Nanobody variants against a SpoIIAA-like protein

The target is a SpoIIAA-like protein from Ekhidna, with the sequence: MQGLYTEIHNEKEIVVIDYSIVPHELEFDLMKYSLEYITKYERTSALVLEIISRVKLKQEILDYFPQYFDEIKGHVKRWGSVGFGKLIFKEMIDTKLITPRPGENRNIDWFETKEEALEFLIQDYQ

The starting nanobody, numbered sequentially like the target, is: ELQLVESGGGLVQAGGSLTVSCAASGFTLSKYGMGWSRQAPGKERELVAAIFKNGSTEYADTVKGRFTISRDNAKNTLYLQMNSLKPEDTAMYYCAKFAFSARGLRIYWGQGTQVTVSG

Modelled complex:
């Protein structure tokens, strides 16, 4: 699907979810597709780069966030986001709307640039 | 009982400045994340600025460096200072309250105030 692709960085596969290249009306479809795609990864194995151009304000998308994060979290090793939405995401964690696995908040972060996010995603040598 | 009332919109020349305000009633503004969204004709509503309980702020790239969100807790009022305005900033501007809970995120909106940038 447009907006989801893979890149190789330092011999590691990065799943890229790029909301900046899809129109508003396809944002929810991309979100649902990314769940389907990433849940095929082995437990704690996916390296994910999310590129966000806009905060998703549609209520149907907001209602989906708890299910999305609950289902996807077990498959993700490291998640880096670029764009607008860091404080909203932090508040969702603080209010327990989404609940990371113990220790997972160190493997999820927000960055000013794609390059910084990629460095975070690939730095783990193991 | 919850109300968000925006004001201060108007017509302004490109390069000019304008401040819009949001008077909140029925809740204590500083206990919630608050924000400003805008909707131009034929476009989806987009969040442009947010301020959270601890005073931290966040901005969309299209307004960063030009817009400043702030609040006056004594007046229970949210502000958006808009500088270096462009015709692309023309939109209805809406105040937003973010109500976060384990049961869901709900966004409460005001009625909006129109900002028109000519030039």
């Amino acid at each position: 699907m447009q907006g989801l692709y893979t890149e190789i960085h330092n011999e590691k596969e990065i799943v890229v979810i790029d909301y900046s290249i899809v129109p508003h009306e396809l944002e929810f479809d991309l979100m649902k597709y990314s769940l389907e795609y990433i849940t095929k990864y082995e437990r704690t194995s996916a390296l994910v780069l999310e590129i966000i151009s806009r905060v998703k304000l549609k209520q149907e998308i907001l209602d989906y966030f708890p299910q999305y994060f609950d289902e996807i979290k077990g498959h993700v090793k490291r998640w880096g986001s670029v764009g607008f939405g860091k404080l909203i995401f932090k508040e969702m964690i603080d209010t327990k709307l989404i609940t990371p696995r113990p220790g997972e908040n160190r493997n999820i972060d927000w960055f000013e640039t794609k390059e910084e996010a990629l460095e975070f995603l690939i730095q783990d040598y193991q | 009982e919850l109300q968000l009332v925006e004001s201060g919109g108007g017509l302004v020349q490109a390069g000019g400045s304008l401040t819009v305000s949001c008077a909140a009633s029925g809740f204590t503004l500083s206990k919630y994340g608050m924000g400003w969204s805008r909707q131009a004709p034929g476009k989806e509503r987009e969040l442009v600025a947010a301020i959270f309980k601890n005073g931290s702020t966040e901005y969309a790239d299209t307004v960063k460096g030009r817009f400043t969100i702030s609040r006056d807790n004594a007046k229970n009022t949210l502000y958006l200072q808009m500088n270096s305005l462009k015709p692309e900033d023309t939109a209805m501007y809406y105040c937003a309250k973010f109500a976060f809970s384990a049961r869901g995120l709900r966004i409460y909106w005001g009625q909006g105030t129109q900002v028109t940038v000519s030039g």

Nothing is measured in the lab: the structures are predicted, and each effect is a model's judgment of the interface.

Candidate 1 makes the mutation A102→P in the binder's CDR3 and is predicted to bind better than the start. Alanine and proline both only graze target T95, K96 and L97, so the contacts do not explain the gain, though proline may stiffen the loop in a useful shape. This becomes the current lead.

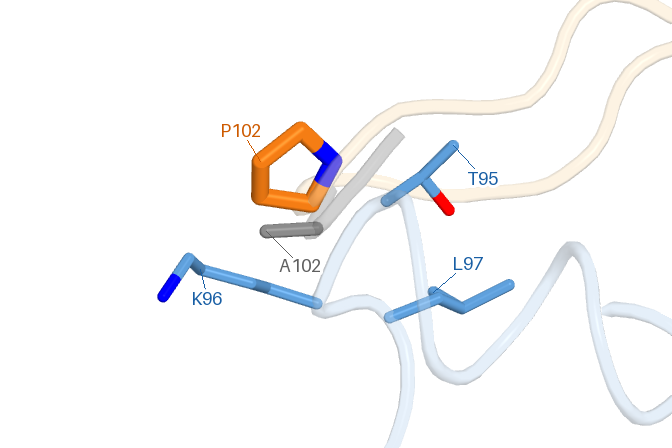
A102→P beside target T95, K96 and L97, with the old side chain gray, the new one orange and target residues blue. Throughout, dashed lines are the polar contacts of just the one model drawn; the description keeps to bonds found in a majority of the models.

Candidate 2 combines F52→W, S56→D and T57→N in CDR2 with S101→M in CDR3, and is expected to be a weaker binder. Tryptophan keeps the contacts with target L87 and I88 and reaches E91. Binder positions 56 and 57 stay beside target L87, position 101 remains peripheral, and binder F98 replaces F100 against target I88. Extra bulk or a charge next to leucine may be responsible, but neither is tested alone.

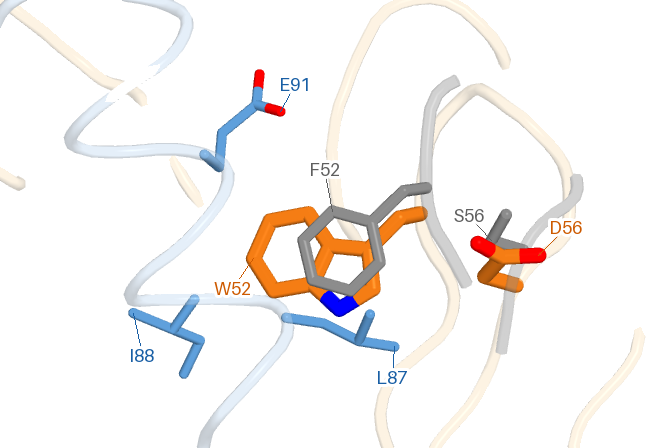
F52→W and S56→D with target L87, I88 and E91.

Candidate 3 carries G33→V in CDR1, F52→V and Y59→I in CDR2, and S101→N in CDR3. Together they are predicted to strengthen binding, and all four enter the current lead. V33 rests against target E91, where glycine has no steady contact, while V52 keeps target L87 and releases I88. Binder F98 now meets that isoleucine, and binder I107 reaches target L57. Positions 59 and 101 remain marginal, and the credit cannot be divided from this comparison.

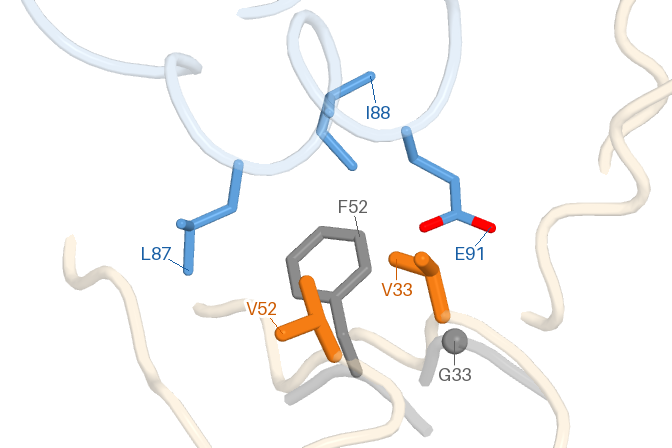
F52→V and G33→V with target L87, I88 and E91.

Candidate 4 changes CDR3 through F98→T, F100→P, L105→I and R106→T, and is far less likely to bind, by the model. T98 loses target I88. Where F100 covers target I88, E91, M92 and T95, proline retains only T95. I105 keeps the backbone hydrogen bond to target Q59 but shifts from L62 to M92 and L97, and T106 loses a faint contact with Q59. Removing two aromatic rings from the target helix is a plausible cause.

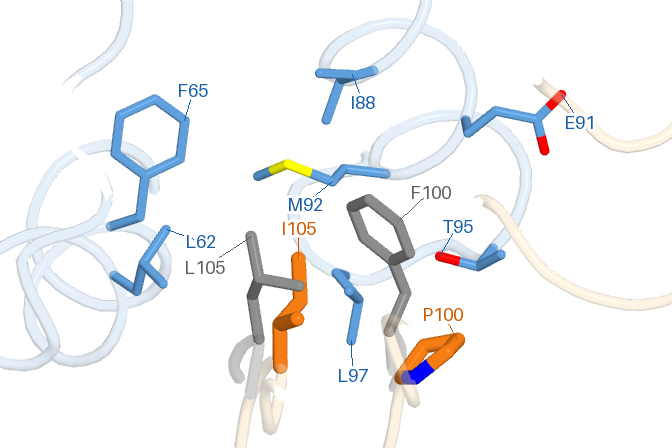
L105→I and F100→P with target L62, I88, E91, M92, T95 and L97.

Candidate 5, F100→H alone, is expected to reduce affinity. Histidine holds target M92 but gives up I88, E91 and T95. New contacts from binder A50, V52 and L105 do not compensate, suggesting that this helical face prefers a broad nonpolar ring to a smaller, polar one.

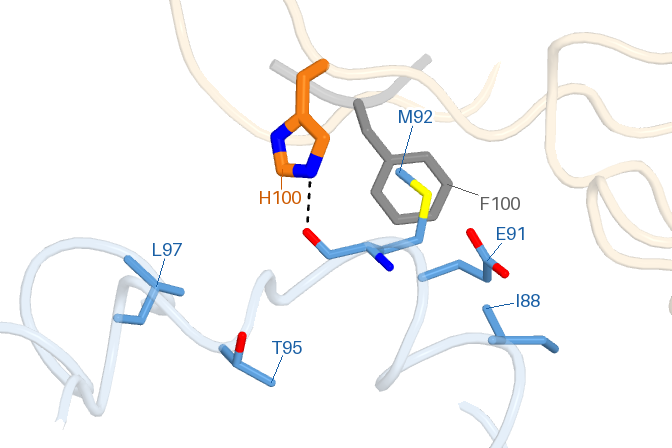
F100→H with target I88, E91, M92 and T95.

Candidate 6 restores the starting residue with V52→F and is predicted to bind worse. Phenylalanine adds target I88 to the L87 contact, while binder F98 loses its hold on I88. The two rings may compete for one surface here, so a new contact need not be a net gain. The current lead keeps valine.

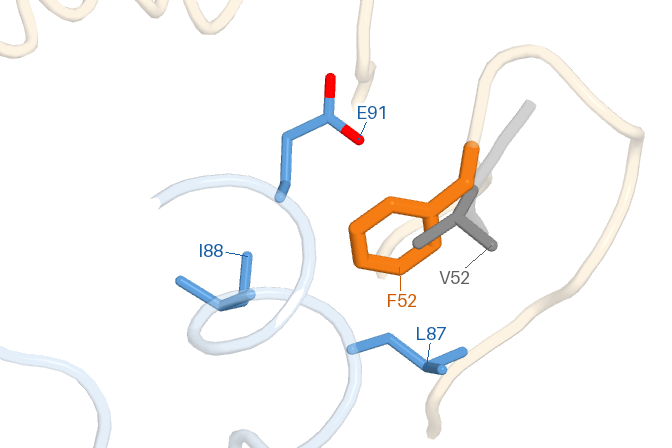
V52→F with target L87, I88 and E91.

Candidate 7 brings together V33→L, V52→Y, E58→Y and N101→Y, and is expected to be a much weaker binder. The model cannot place it reliably, so its contacts cannot be interpreted. In the current lead, CDR2 residue E58 hydrogen-bonds to the backbone of target G85, K86 and L87. Losing that carboxylate while enlarging three other side chains could disrupt the fit.

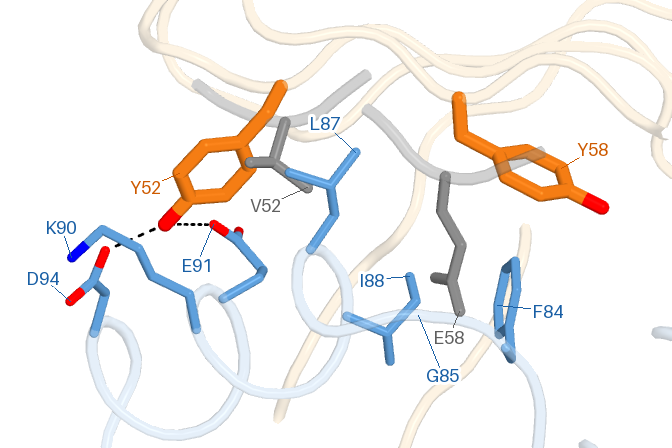
E58→Y and V52→Y with target F84, G85, L87, I88 and E91.

Candidate 8 introduces V52→A, which is expected to enhance affinity and joins the current lead. Alanine still contacts target L87, and the binder's framework R45 gains a contact with target L57. Read alongside candidate 6, this suggests that position 52 works best with little bulk, perhaps letting the surrounding interface settle.

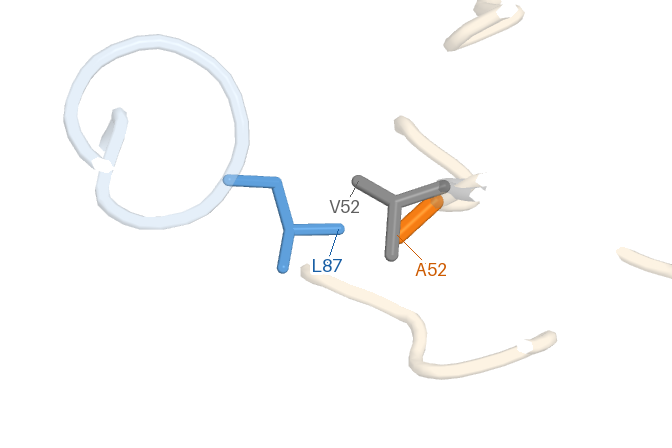
V52→A with target L87.

Candidate 9 alters CDR2 with A52→F, K53→R, E58→D and I59→Y, and is predicted to bind far worse. The shorter D58 still touches target F84 and L87 but loses the hydrogen bonds to the target backbone. F52 regains target I88, R53 preserves the salt bridge to target E91, and Y59 stays peripheral. Elsewhere, binder P102 gains target K96 and binder R45 leaves target L57. The lost hydrogen bonds and the bulk at 52 are the likeliest causes.

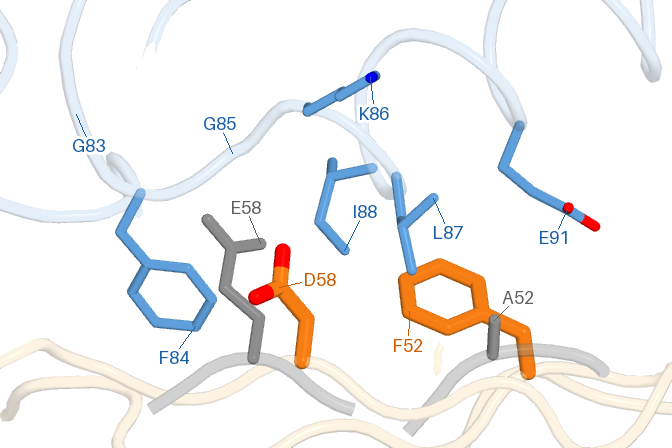
E58→D and A52→F with target F84, G85, K86, L87 and I88.

Candidate 10 has only E58→F, which is predicted to weaken binding greatly. The ring lies against target S53, G83, F84 and L87 but cannot replace glutamate's hydrogen bonds. The framework contacts also rearrange: binder E44 trades target H24 for a salt bridge with K56, and binder A60 leaves target F84. Glutamate probably anchors the pose at the start of the target helix, where exposed backbone NH groups suit a carboxylate.

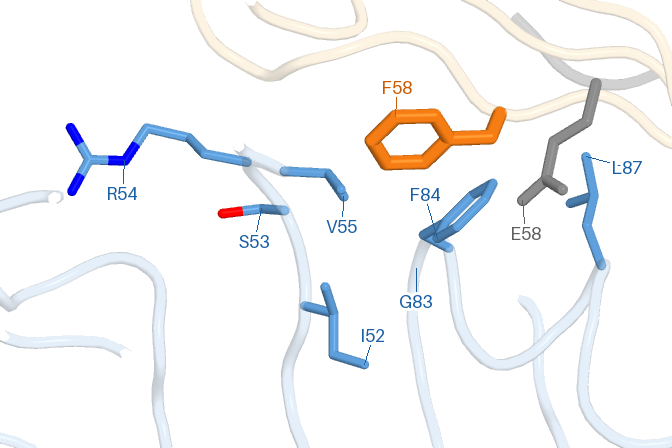
E58→F with target S53, G83, F84 and L87.

With F100→S, candidate 11 is less likely to bind, by the model. Serine hydrogen-bonds to target T95 and touches L97 but abandons I88, E91 and M92, and binder L105 moves off target L62. Even with a new salt bridge from binder R106 to target D63, polar contacts seem a poor exchange for the ring's packing.

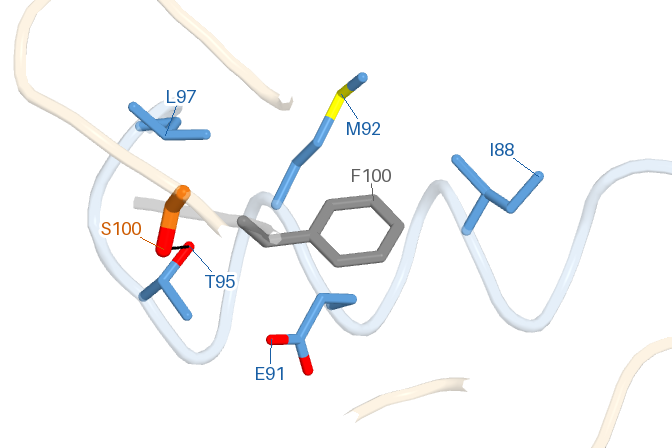
F100→S with target I88, E91, M92, T95 and L97.

Candidate 12 combines V33→K, I51→L, I59→Q and R106→H, and its expected affinity falls sharply. K33 lies against target L87 and I88 instead of E91, with no salt bridge. The other three positions have faint contacts at most, before or after. A charge against nonpolar side chains may be the cost, although effects on the nanobody's own fold cannot be excluded.

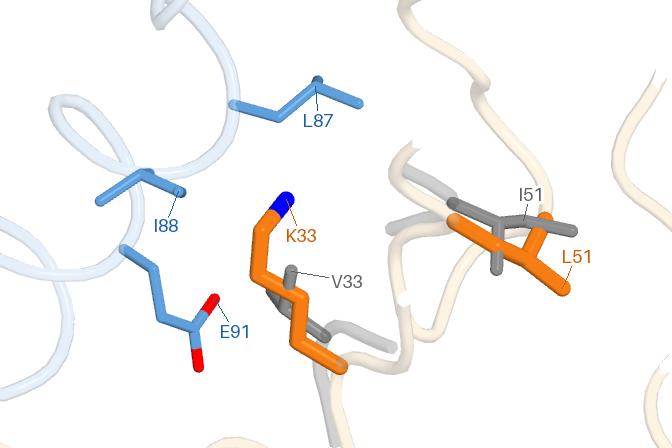
V33→K and I51→L with target L87, I88 and E91.

Candidate 13, T57→M in CDR2, leaves predicted binding about the same. Either side chain merely brushes target L87, so the longer methionine apparently finds nothing more to hold. The current lead keeps threonine.

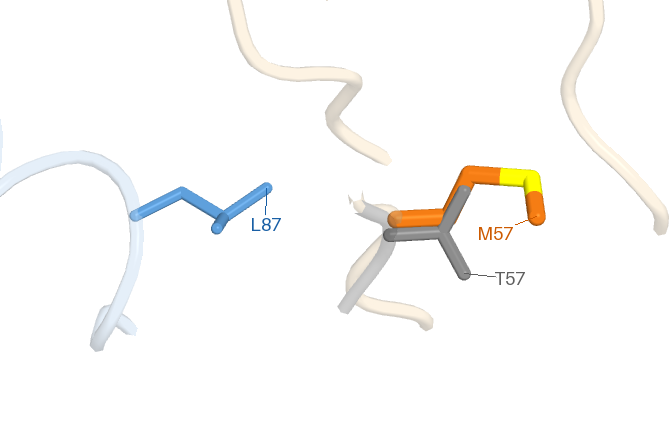
T57→M with target L87.

Candidate 14 makes L105→F in CDR3 and is expected to bind about as well as the current lead. The ring keeps target L62 and extends to F65, M92 and L97, but the backbone hydrogen bond to target Q59 disappears. The two effects may cancel, and leucine stays.

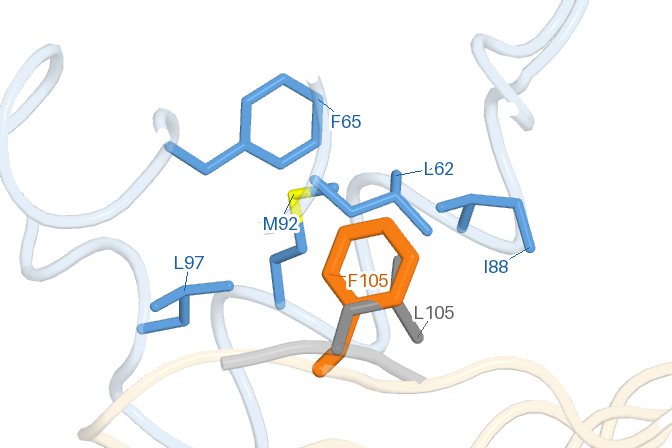
L105→F with target L62, F65, M92 and L97.

In candidate 15, K53→R has little effect on predicted affinity and is not carried forward. Arginine keeps the salt bridge to target E91, lies against that residue and adds a bridge to target D94. Surface ion pairs compete with water, which may explain why another brings no clear benefit.

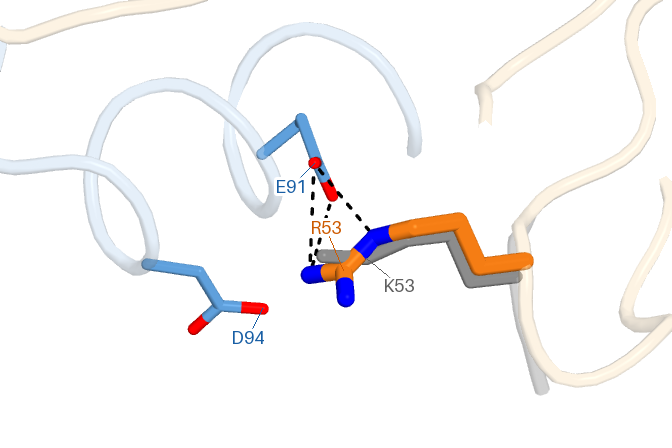
K53→R with target E91 and D94.

Candidate 16 carries F98→L in CDR3 and is predicted to be a far weaker binder. In the current lead, phenylalanine spans target L57 and I88. Leucine reaches only I88, and binder R45 also loses target L57. Nonpolar character alone seems insufficient without the ring's reach between the target's loop and helix.

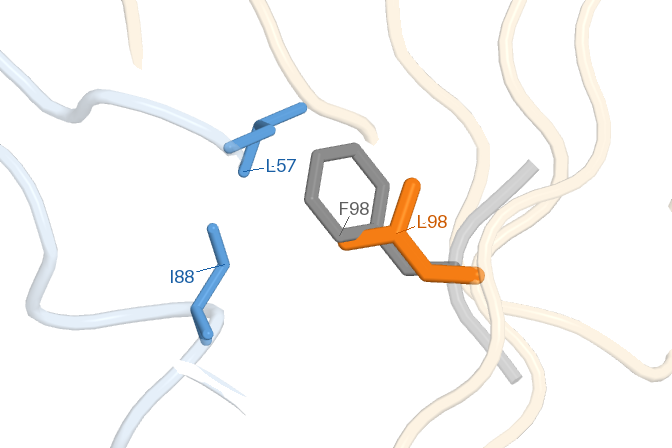
F98→L with target L57 and I88.

Candidate 17, F100→R, is predicted to weaken binding. Arginine hydrogen-bonds to the backbone of target T95 and contacts T95 and L97, but leaves I88, E91 and M92. Binder R45 and L105 lose target L57 and L62, respectively. As with histidine and serine, a polar replacement appears unable to match phenylalanine's coverage of the helix.

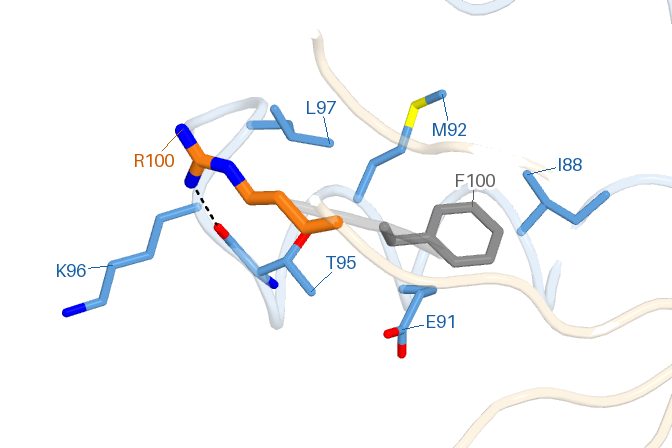
F100→R with target I88, E91, M92, T95 and L97.

The best design overall is candidate 8, which carries G33→V, F52→A, Y59→I, S101→N and A102→P. It is predicted to bind far better than the start, with a confidently modelled interface. Its sequence is: ELQLVESGGGLVQAGGSLTVSCAASGFTLSKYVMGWSRQAPGKERELVAAIAKNGSTEIADTVKGRFTISRDNAKNTLYLQMNSLKPEDTAMYYCAKFAFNPRGLRIYWGQGTQVTVSG

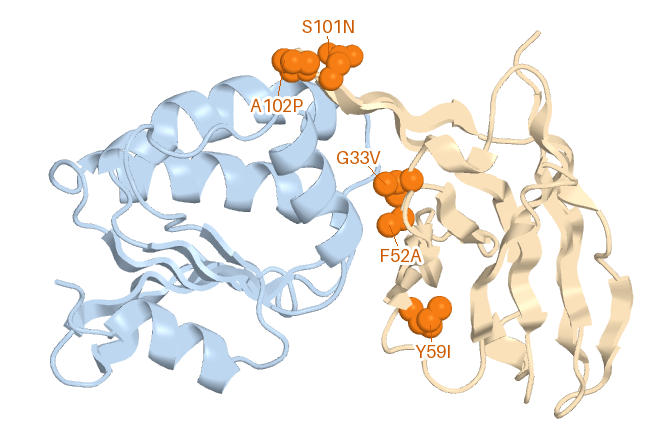
The final complex, with the target pale blue, the binder pale orange and side chains that differ from the start as orange spheres.

The predictions favor a binder that grips the target from F84 to T95 and also covers target L57. Three binder positions stand out: glutamate at 58 to bond with the backbone of target G85 to L87, phenylalanine at 98 to span target L57 and I88, and phenylalanine at 100 to cover target I88, E91, M92 and T95. Around them, the model prefers alanine at 52 and proline at 102, and accepts lysine or arginine at 53 and leucine or phenylalanine at 105. Binder V33, I59 and N101 belong to the best design but are never tested alone. Binder R45, L47, I107 and W109 surround target L57, with no substitutions to show what they require.

The predictions argue against bulk at binder position 52, a shorter or aromatic side chain at 58, a smaller one at 98 and a polar one at 100. Additional contacts alone do not reliably improve predicted binding, especially when they displace the glutamate's hydrogen bonds or the packing of the two rings.